# Interface swaps in a minibinder against a COQ10 START domain protein

The target was a coenzyme Q-binding protein COQ10 START domain-containing protein from Actinomycetes.

Target sequence: MALKESRDIVIEASPEEILDVIADFESMPQWSEPHQSAEVLATGHDGRPSQVRMKVKVAGITDEQVVAYTWADNVVSWTLVSSSQQKAQDGKYTLVPQGDATLVKFELVADPNVPLPGFVLKRAVKGTIDSATKALRQRVLEVKKGK

Starting 77-residue minibinder: SPPTLTNMTPADLRKQLKTYTEAEAREFLAWARGMYDLHRAAGASRELLDAIAERVDITEAHIRNDPEWRRRNGLDQ

The predicted pose of the binder on its target:
């Protein structure tokens, strides 16, 4: 049973500033609550990570996953290579410049490997959306301010 | 990789249960019982079934007996 989510948020930074934060996966556990650890396994020709191993924990349930990332102009997308809890995950950020700010469009489709308790799924959805929007915005602005 | 429910140790489960609401804990219990039935029907090992059953028992005991959690959820008036 697949989960499908999308959300938009405006971040007061350039697309490049936002993509730099997203690409810094090894810092993600500092600002994204569900992410316990992240390790870049491979880097592409553009210097951006192409495969990342992550540990995600929600309501006590841990998913160890490897995710493959594809980077393009103002777009980053990903697909699941392996996971202990999911059989499929596809996601995308699309960044649309809006003057001094950027409209960040987040899309996620995920398919669990086994049924999970409904409240765990609700917490996972909320945590993912908060991480991809509210927490991302906060982190981008922190990084921008310290430059 | 280990099944989802046994991914948590008994100690981790006890700690996690303290954070659940009554509705969440009851939903988790129903799910854990369903996992036992599913794995039993699939011919799972005795060791796995025992591990699942242990976690069902921990969850039942928490709901029935944890005095601070029960008070916080309005179950002991």

All structures and outcomes here were model predictions, and experiments might show something different.

The binder's N-terminal loop lay along the target, with Thr4 against target Ile61 and Gln85, and Met8 against target Gly60. Binder Gln16 and Tyr20 hydrogen-bonded to the target backbone at Gly60 and Ala59, respectively. From the binder's second helix, Glu24, Glu27 and Phe28 joined Tyr20 around target Phe119. Binder Glu24 also formed a salt bridge with target Arg123, while Trp31 met the target's Pro115–Pro117 loop. The best design at any point served as the template.

## Round 1

With N7H+M8Q in place, the target was predicted to be engaged worse than by the template. Binder Gln8 added a hydrogen bond to the target's Gly60 backbone, while His7 only grazed target Glu64. The new bond may not have repaid the loss of methionine's nonpolar surface.

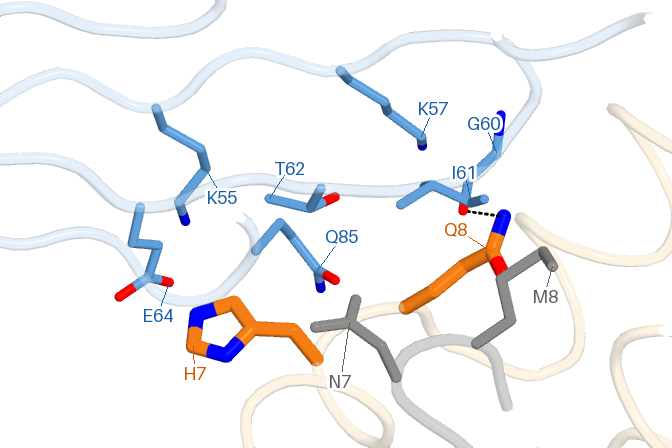
M8Q and N7H near target Gly60, Thr62 and Glu64, with old side chains gray, new ones orange and target residues blue. Throughout, dashed lines are the polar contacts of just the one model drawn; the text counts only contacts that most of the models share.

## Round 2

The binder was changed by S1N+Y20V, which impaired predicted binding. Binder Val20 still met target Phe119 but lacked tyrosine's hydrogen bond to Ala59, and Asn1 made no lasting contact. The salt bridge to target Arg123 also disappeared, although another formed with Lys57.

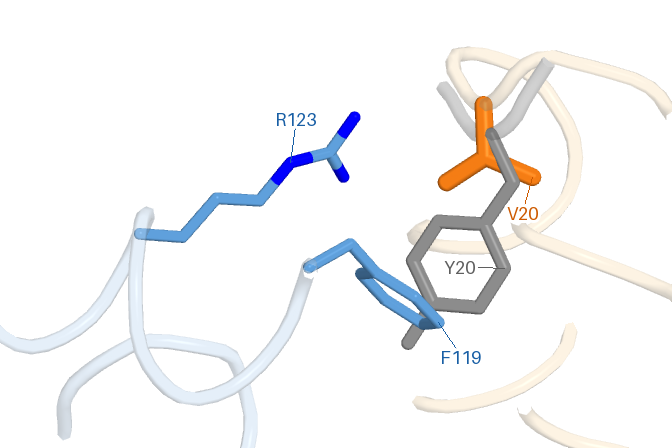
Y20V beside target Phe119 and Arg123, with the old binder laid onto the new pose.

## Round 3

Judged against the template, E24Y+F28E conferred greatly diminished predicted binding. The variant could not be placed reliably. Removing the acid paired with target Arg123 and putting a charge beside the nonpolar Phe119 were both plausible causes.

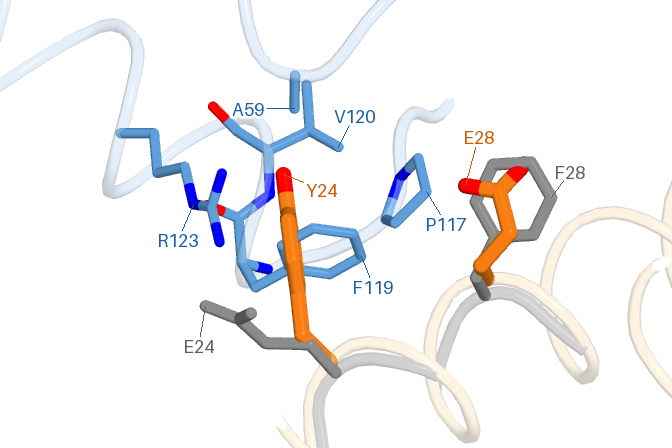
E24Y and F28E laid onto the earlier pose, near target Phe119 and Arg123.

## Round 4

With N7S+F28H, predicted binding suffered badly, and no dependable pose emerged. Binder Asn7 had only brushed the target, whereas Phe28 had rested against target Phe119, making the more polar histidine ring the likelier cause.

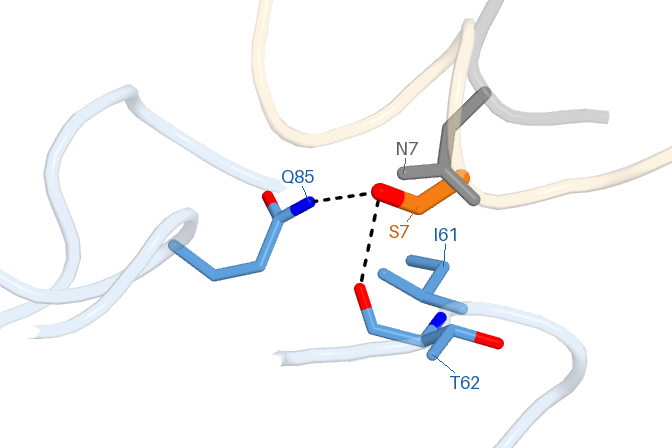
N7S near target Ile61, Thr62 and Gln85.

## Round 5

The S1R+Y20M variant showed poorer predicted binding. Binder Arg1 merely skimmed the target around Ser84. Met20 kept contact with target Phe119 but lost the bond to Ala59, suggesting that a flexible nonpolar chain was an incomplete substitute for tyrosine.

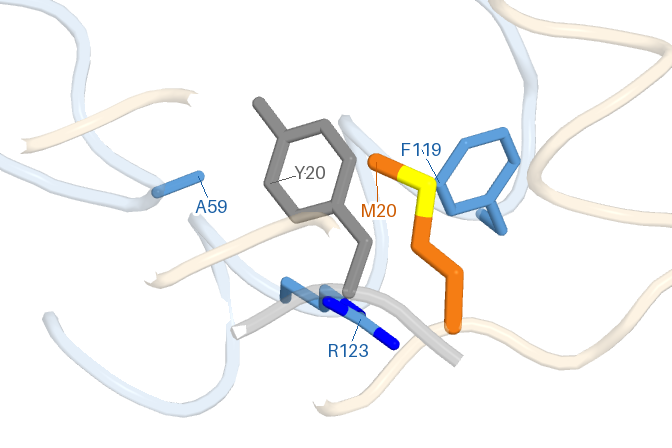
Y20M near target Ala59, Phe119 and Arg123.

## Round 6

With T4N+W31F in place, modelled binding was about as good as the template's, and the template stayed. Binder Phe31 lacked tryptophan's hydrogen bond to target Pro115 but still covered that nonpolar loop. Binder Asn4 lost contact, while Asn7 took over bonding to target Gln85, perhaps compensating.

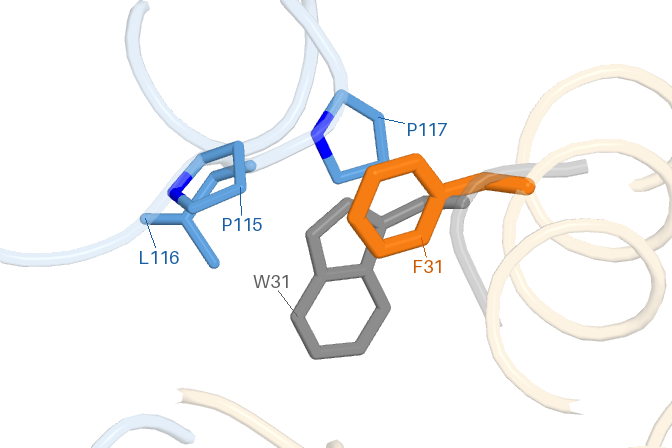
W31F against target Pro115, Leu116 and Pro117.

## Round 7

The swaps T4P+Q16E enhanced predicted binding and entered the template. Binder Pro4 settled against target Val114, Asn7 bonded to target Gln85, and Met8 reached target Ile61. Binder Glu16 stayed beside target Ala59 and Gly60 without its predecessor's hydrogen bond. Better nonpolar contact from a stiffer loop may have outweighed the lost bonds, though neither swap was tested alone.

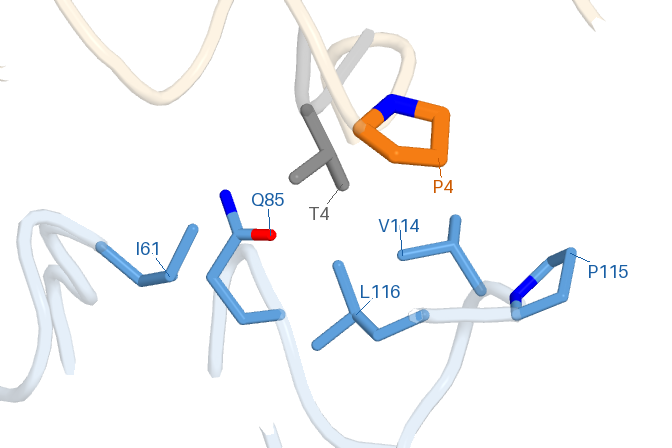
T4P near target Ile61, Gln85 and Val114.

## Round 8

Against the new template, F28L+W31Q conferred diminished predicted binding. Binder Phe28 had leaned on target Phe119 and Val120, whereas Leu28 hardly reached the surface. Binder Gln31 kept target Pro117 but lost Leu116. This nonpolar patch apparently suited broad aromatic rings better.

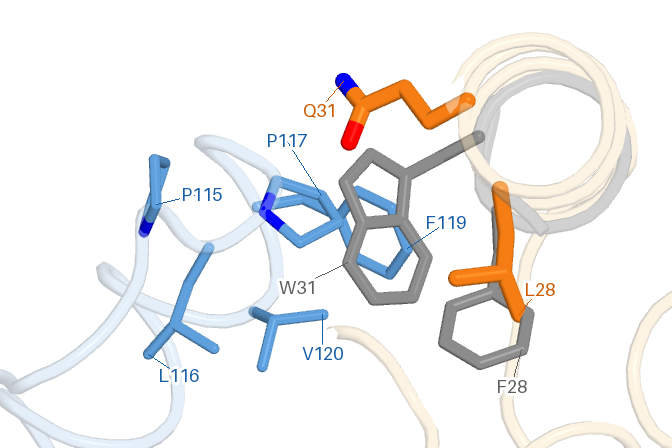
W31Q and F28L near target Leu116, Pro117, Phe119 and Val120.

## Round 9

With D12L+Y20I, computed binding suffered heavily and the pose shifted. In the binder's first helix, Leu12 could not replace aspartate's salt bridge to target Lys57. Binder Ile20 retained target Phe119 but lost Arg123. Either loss could have loosened the original placement.

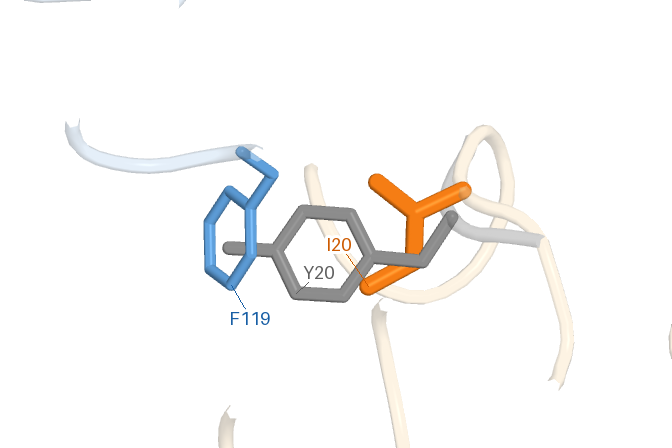
Y20I beside target Phe119, with the old binder laid onto the new pose.

## Round 10

The D12Q+E27S variant showed poorer modelled binding. The binder's neutral Gln12 gave up the salt bridge to target Lys57, and the short Ser27 scarcely reached target Phe119. Charge at the first position, reach at the second, or both probably mattered.

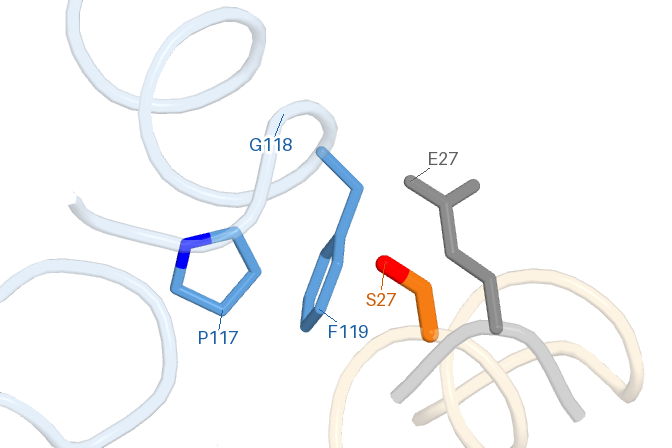
E27S near target Pro117, Gly118 and Phe119.

## Round 11

With N7V+F28H in place, predicted engagement was worse than the template's. Binder Val7 lay against target Leu116, without the hydrogen bonds asparagine had made to Thr62 and Gln85. Binder His28 kept target Phe119 but lost Val120, again suggesting a poorer fit than phenylalanine.

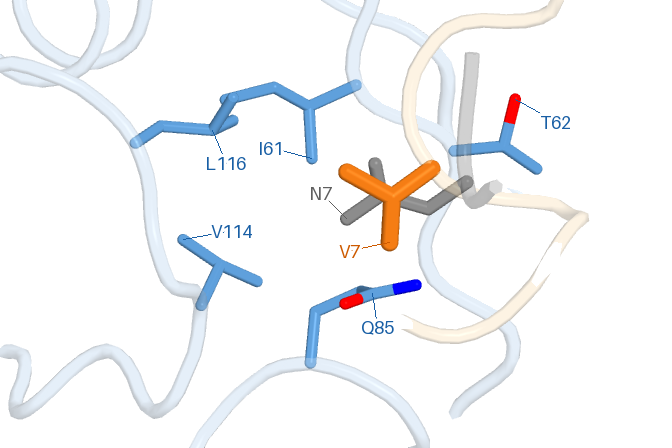
N7V near target Thr62, Gln85 and Leu116.

## Round 12

The binder was changed by P2V+D57A, and predicted binding improved, making this the template. Binder Pro2 had simply rested on target Ser84, whereas Val2 made backbone hydrogen bonds to target Ser84 and Gln85. Replacing proline freed a backbone NH, which may have helped. Binder Pro4 also gained target Ile61 and Leu116. Position 57, in the binder's third helix, made no lasting contact before or after, though an indirect contribution remained possible.

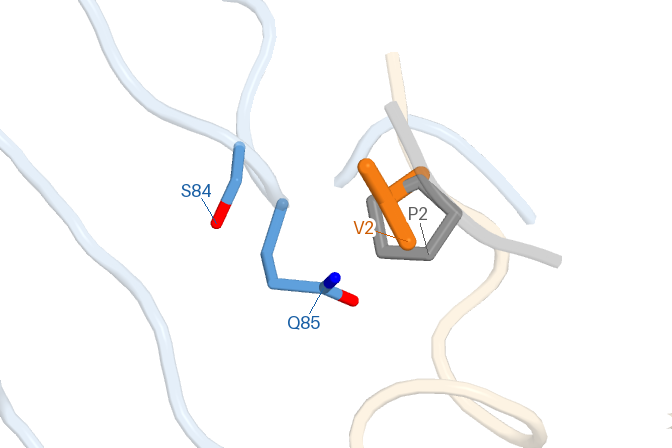
P2V beside target Ser84 and Gln85.

## Round 13

Judged against the template, E24Y+F28M conferred much weaker predicted binding. The pose was too uncertain to read contacts from. Unlike in round 3, binder position 28 stayed nonpolar, so a misplaced charge there could not explain both results.

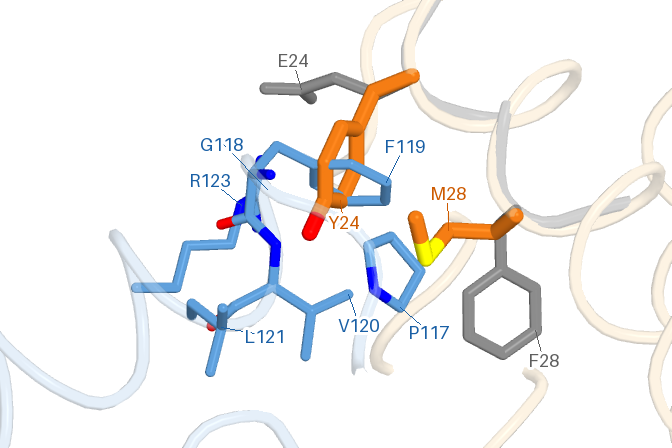
E24Y and F28M laid onto the earlier pose, near target Phe119, Val120 and Arg123.

## Round 14

With N7K+Y20W, modelled binding suffered severely. Binder Lys7 stayed against target Gln85 but lost the hydrogen bonds to Thr62, and binder Val2 lost its bond to Gln85. Binder Trp20 still met target Phe119 and Arg123, though its bulk may have disturbed binder Phe28, which lost target Val120.

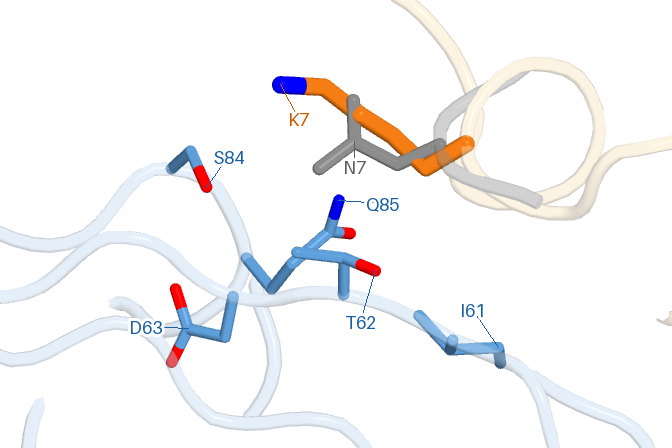
N7K near target Thr62 and Gln85.

## Round 15

The M8I+Y20F variant showed far poorer predicted binding. The binder's branched Ile8 kept target Gly60 but lost Ile61, and binder Asp12 fitted less closely against target Lys57. Binder Phe20 retained tyrosine's partners despite lacking the hydroxyl. These modest changes did not explain so large a drop.

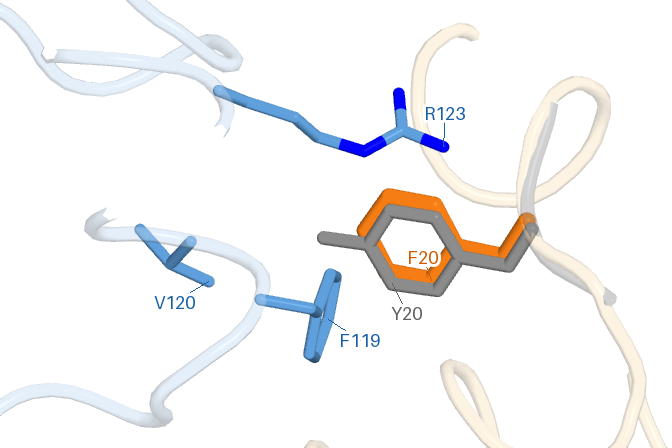
Y20F near target Phe119, Val120 and Arg123.

## Round 16

With N7E+T19Y in place, the target was predicted to be engaged about as well as by the template, which was retained. Binder Glu7 and Tyr19 lost side-chain hydrogen bonds but kept their backbone bonds to target Thr62 and Arg123, respectively. The main chain seemed to matter more at both positions.

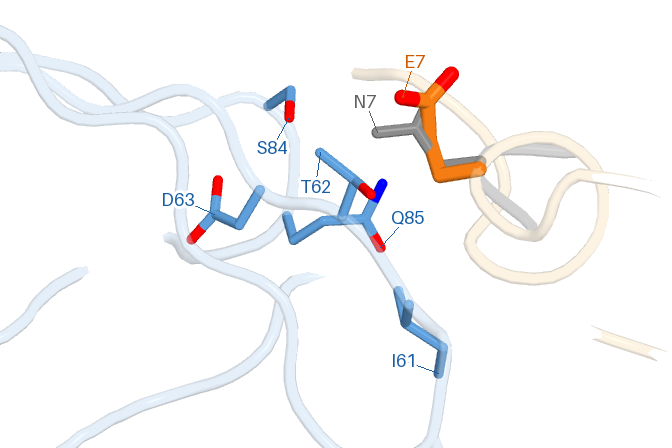
N7E near target Thr62, Asp63 and Gln85.

## Round 17

The swaps N7A+M35Q enhanced computed binding and were carried forward. Binder Ala7 kept only the backbone pairing with target Thr62. In the second helix, Gln35 grazed target Val114 where methionine had made no lasting contact, and binder Val2 nestled against target Ser84. The contacts offered no clear reason for the gain.

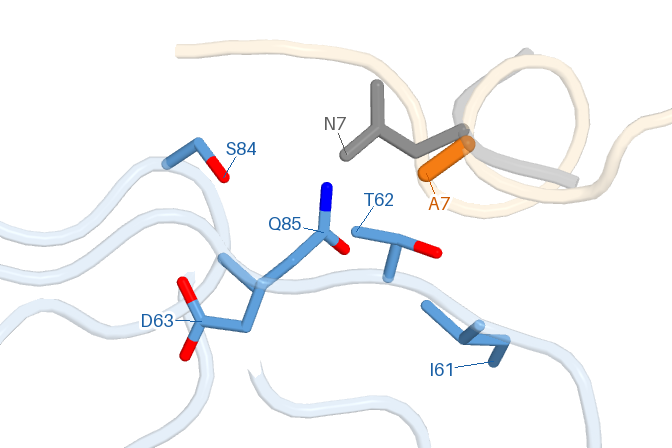
N7A near target Thr62, Ser84 and Gln85.

## Round 18

Compared with the template, E24L+E27F conferred sharply diminished predicted binding, leaving no trustworthy pose. Both binder glutamates had flanked target Phe119. They may have suited the rim of this patch by offering nonpolar stems with tips compatible with water or target Arg123.

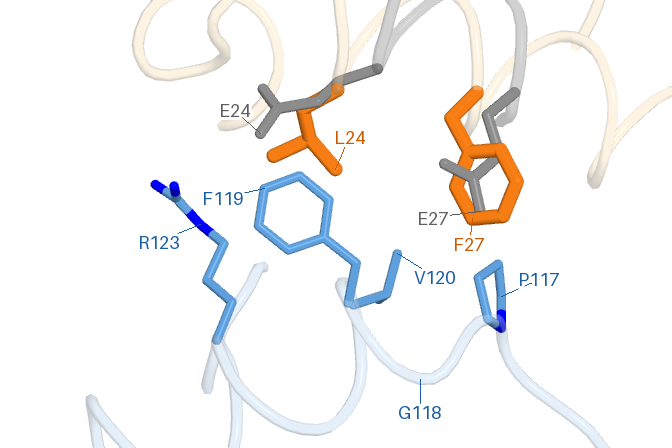
E27F and E24L near target Pro117, Phe119 and Arg123.

## Round 19

With S1A+E24Q, predicted binding was essentially unaffected, and the template stayed. Binder Ala1, like serine, only brushed target Ser84 and Asn113. Binder Gln24 kept target Phe119 without the salt bridge to Arg123, suggesting that shape and polarity counted for more than charge.

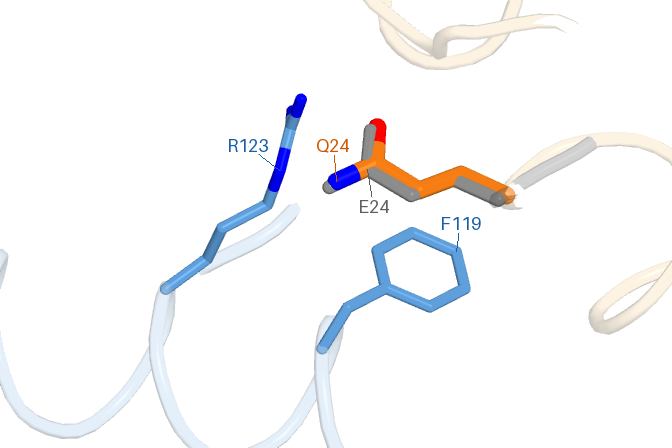
E24Q beside target Phe119 and Arg123.

## The final design and what the target wanted

The best design came from round 17. It carried P2V+T4P+N7A+Q16E+M35Q+D57A and was predicted to bind far better than the start, with a confidently modelled interface.

Final sequence: SVPPLTAMTPADLRKELKTYTEAEAREFLAWARGQYDLHRAAGASRELLDAIAERVAITEAHIRNDPEWRRRNGLDQ

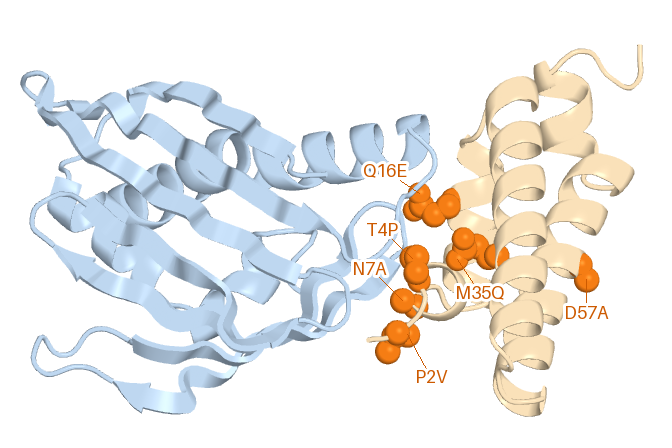
The final complex, with the target pale blue, the binder pale orange and side chains differing from the start as orange spheres.

Because swaps came in pairs, preferences at single positions remained inferences. The predictions favored an N-terminal loop bonded through its backbone, from binder Val2 to target Ser84 and Gln85, and from a small Ala7 to target Thr62. Nonpolar Pro4 and Met8 supported it against target Ile61, with Pro4 also reaching target Val114 and Leu116. In the binder's first helix, they favored an acid at position 12 for target Lys57 and accepted Glu16 beside target Ala59 and Gly60.

Around target Phe119, the predictions favored binder Tyr20 and Phe28, bordered by long polar side chains: glutamate or glutamine at 24 and glutamate at 27. An aromatic ring at binder position 31 suited the target's Pro115–Pro117 loop. The changes to avoid were replacing binder Asp12, Tyr20, Phe28 or Met8, shortening Glu27, and putting bulky hydrophobic residues at 24 or 27, since every variant carrying one was predicted to bind worse.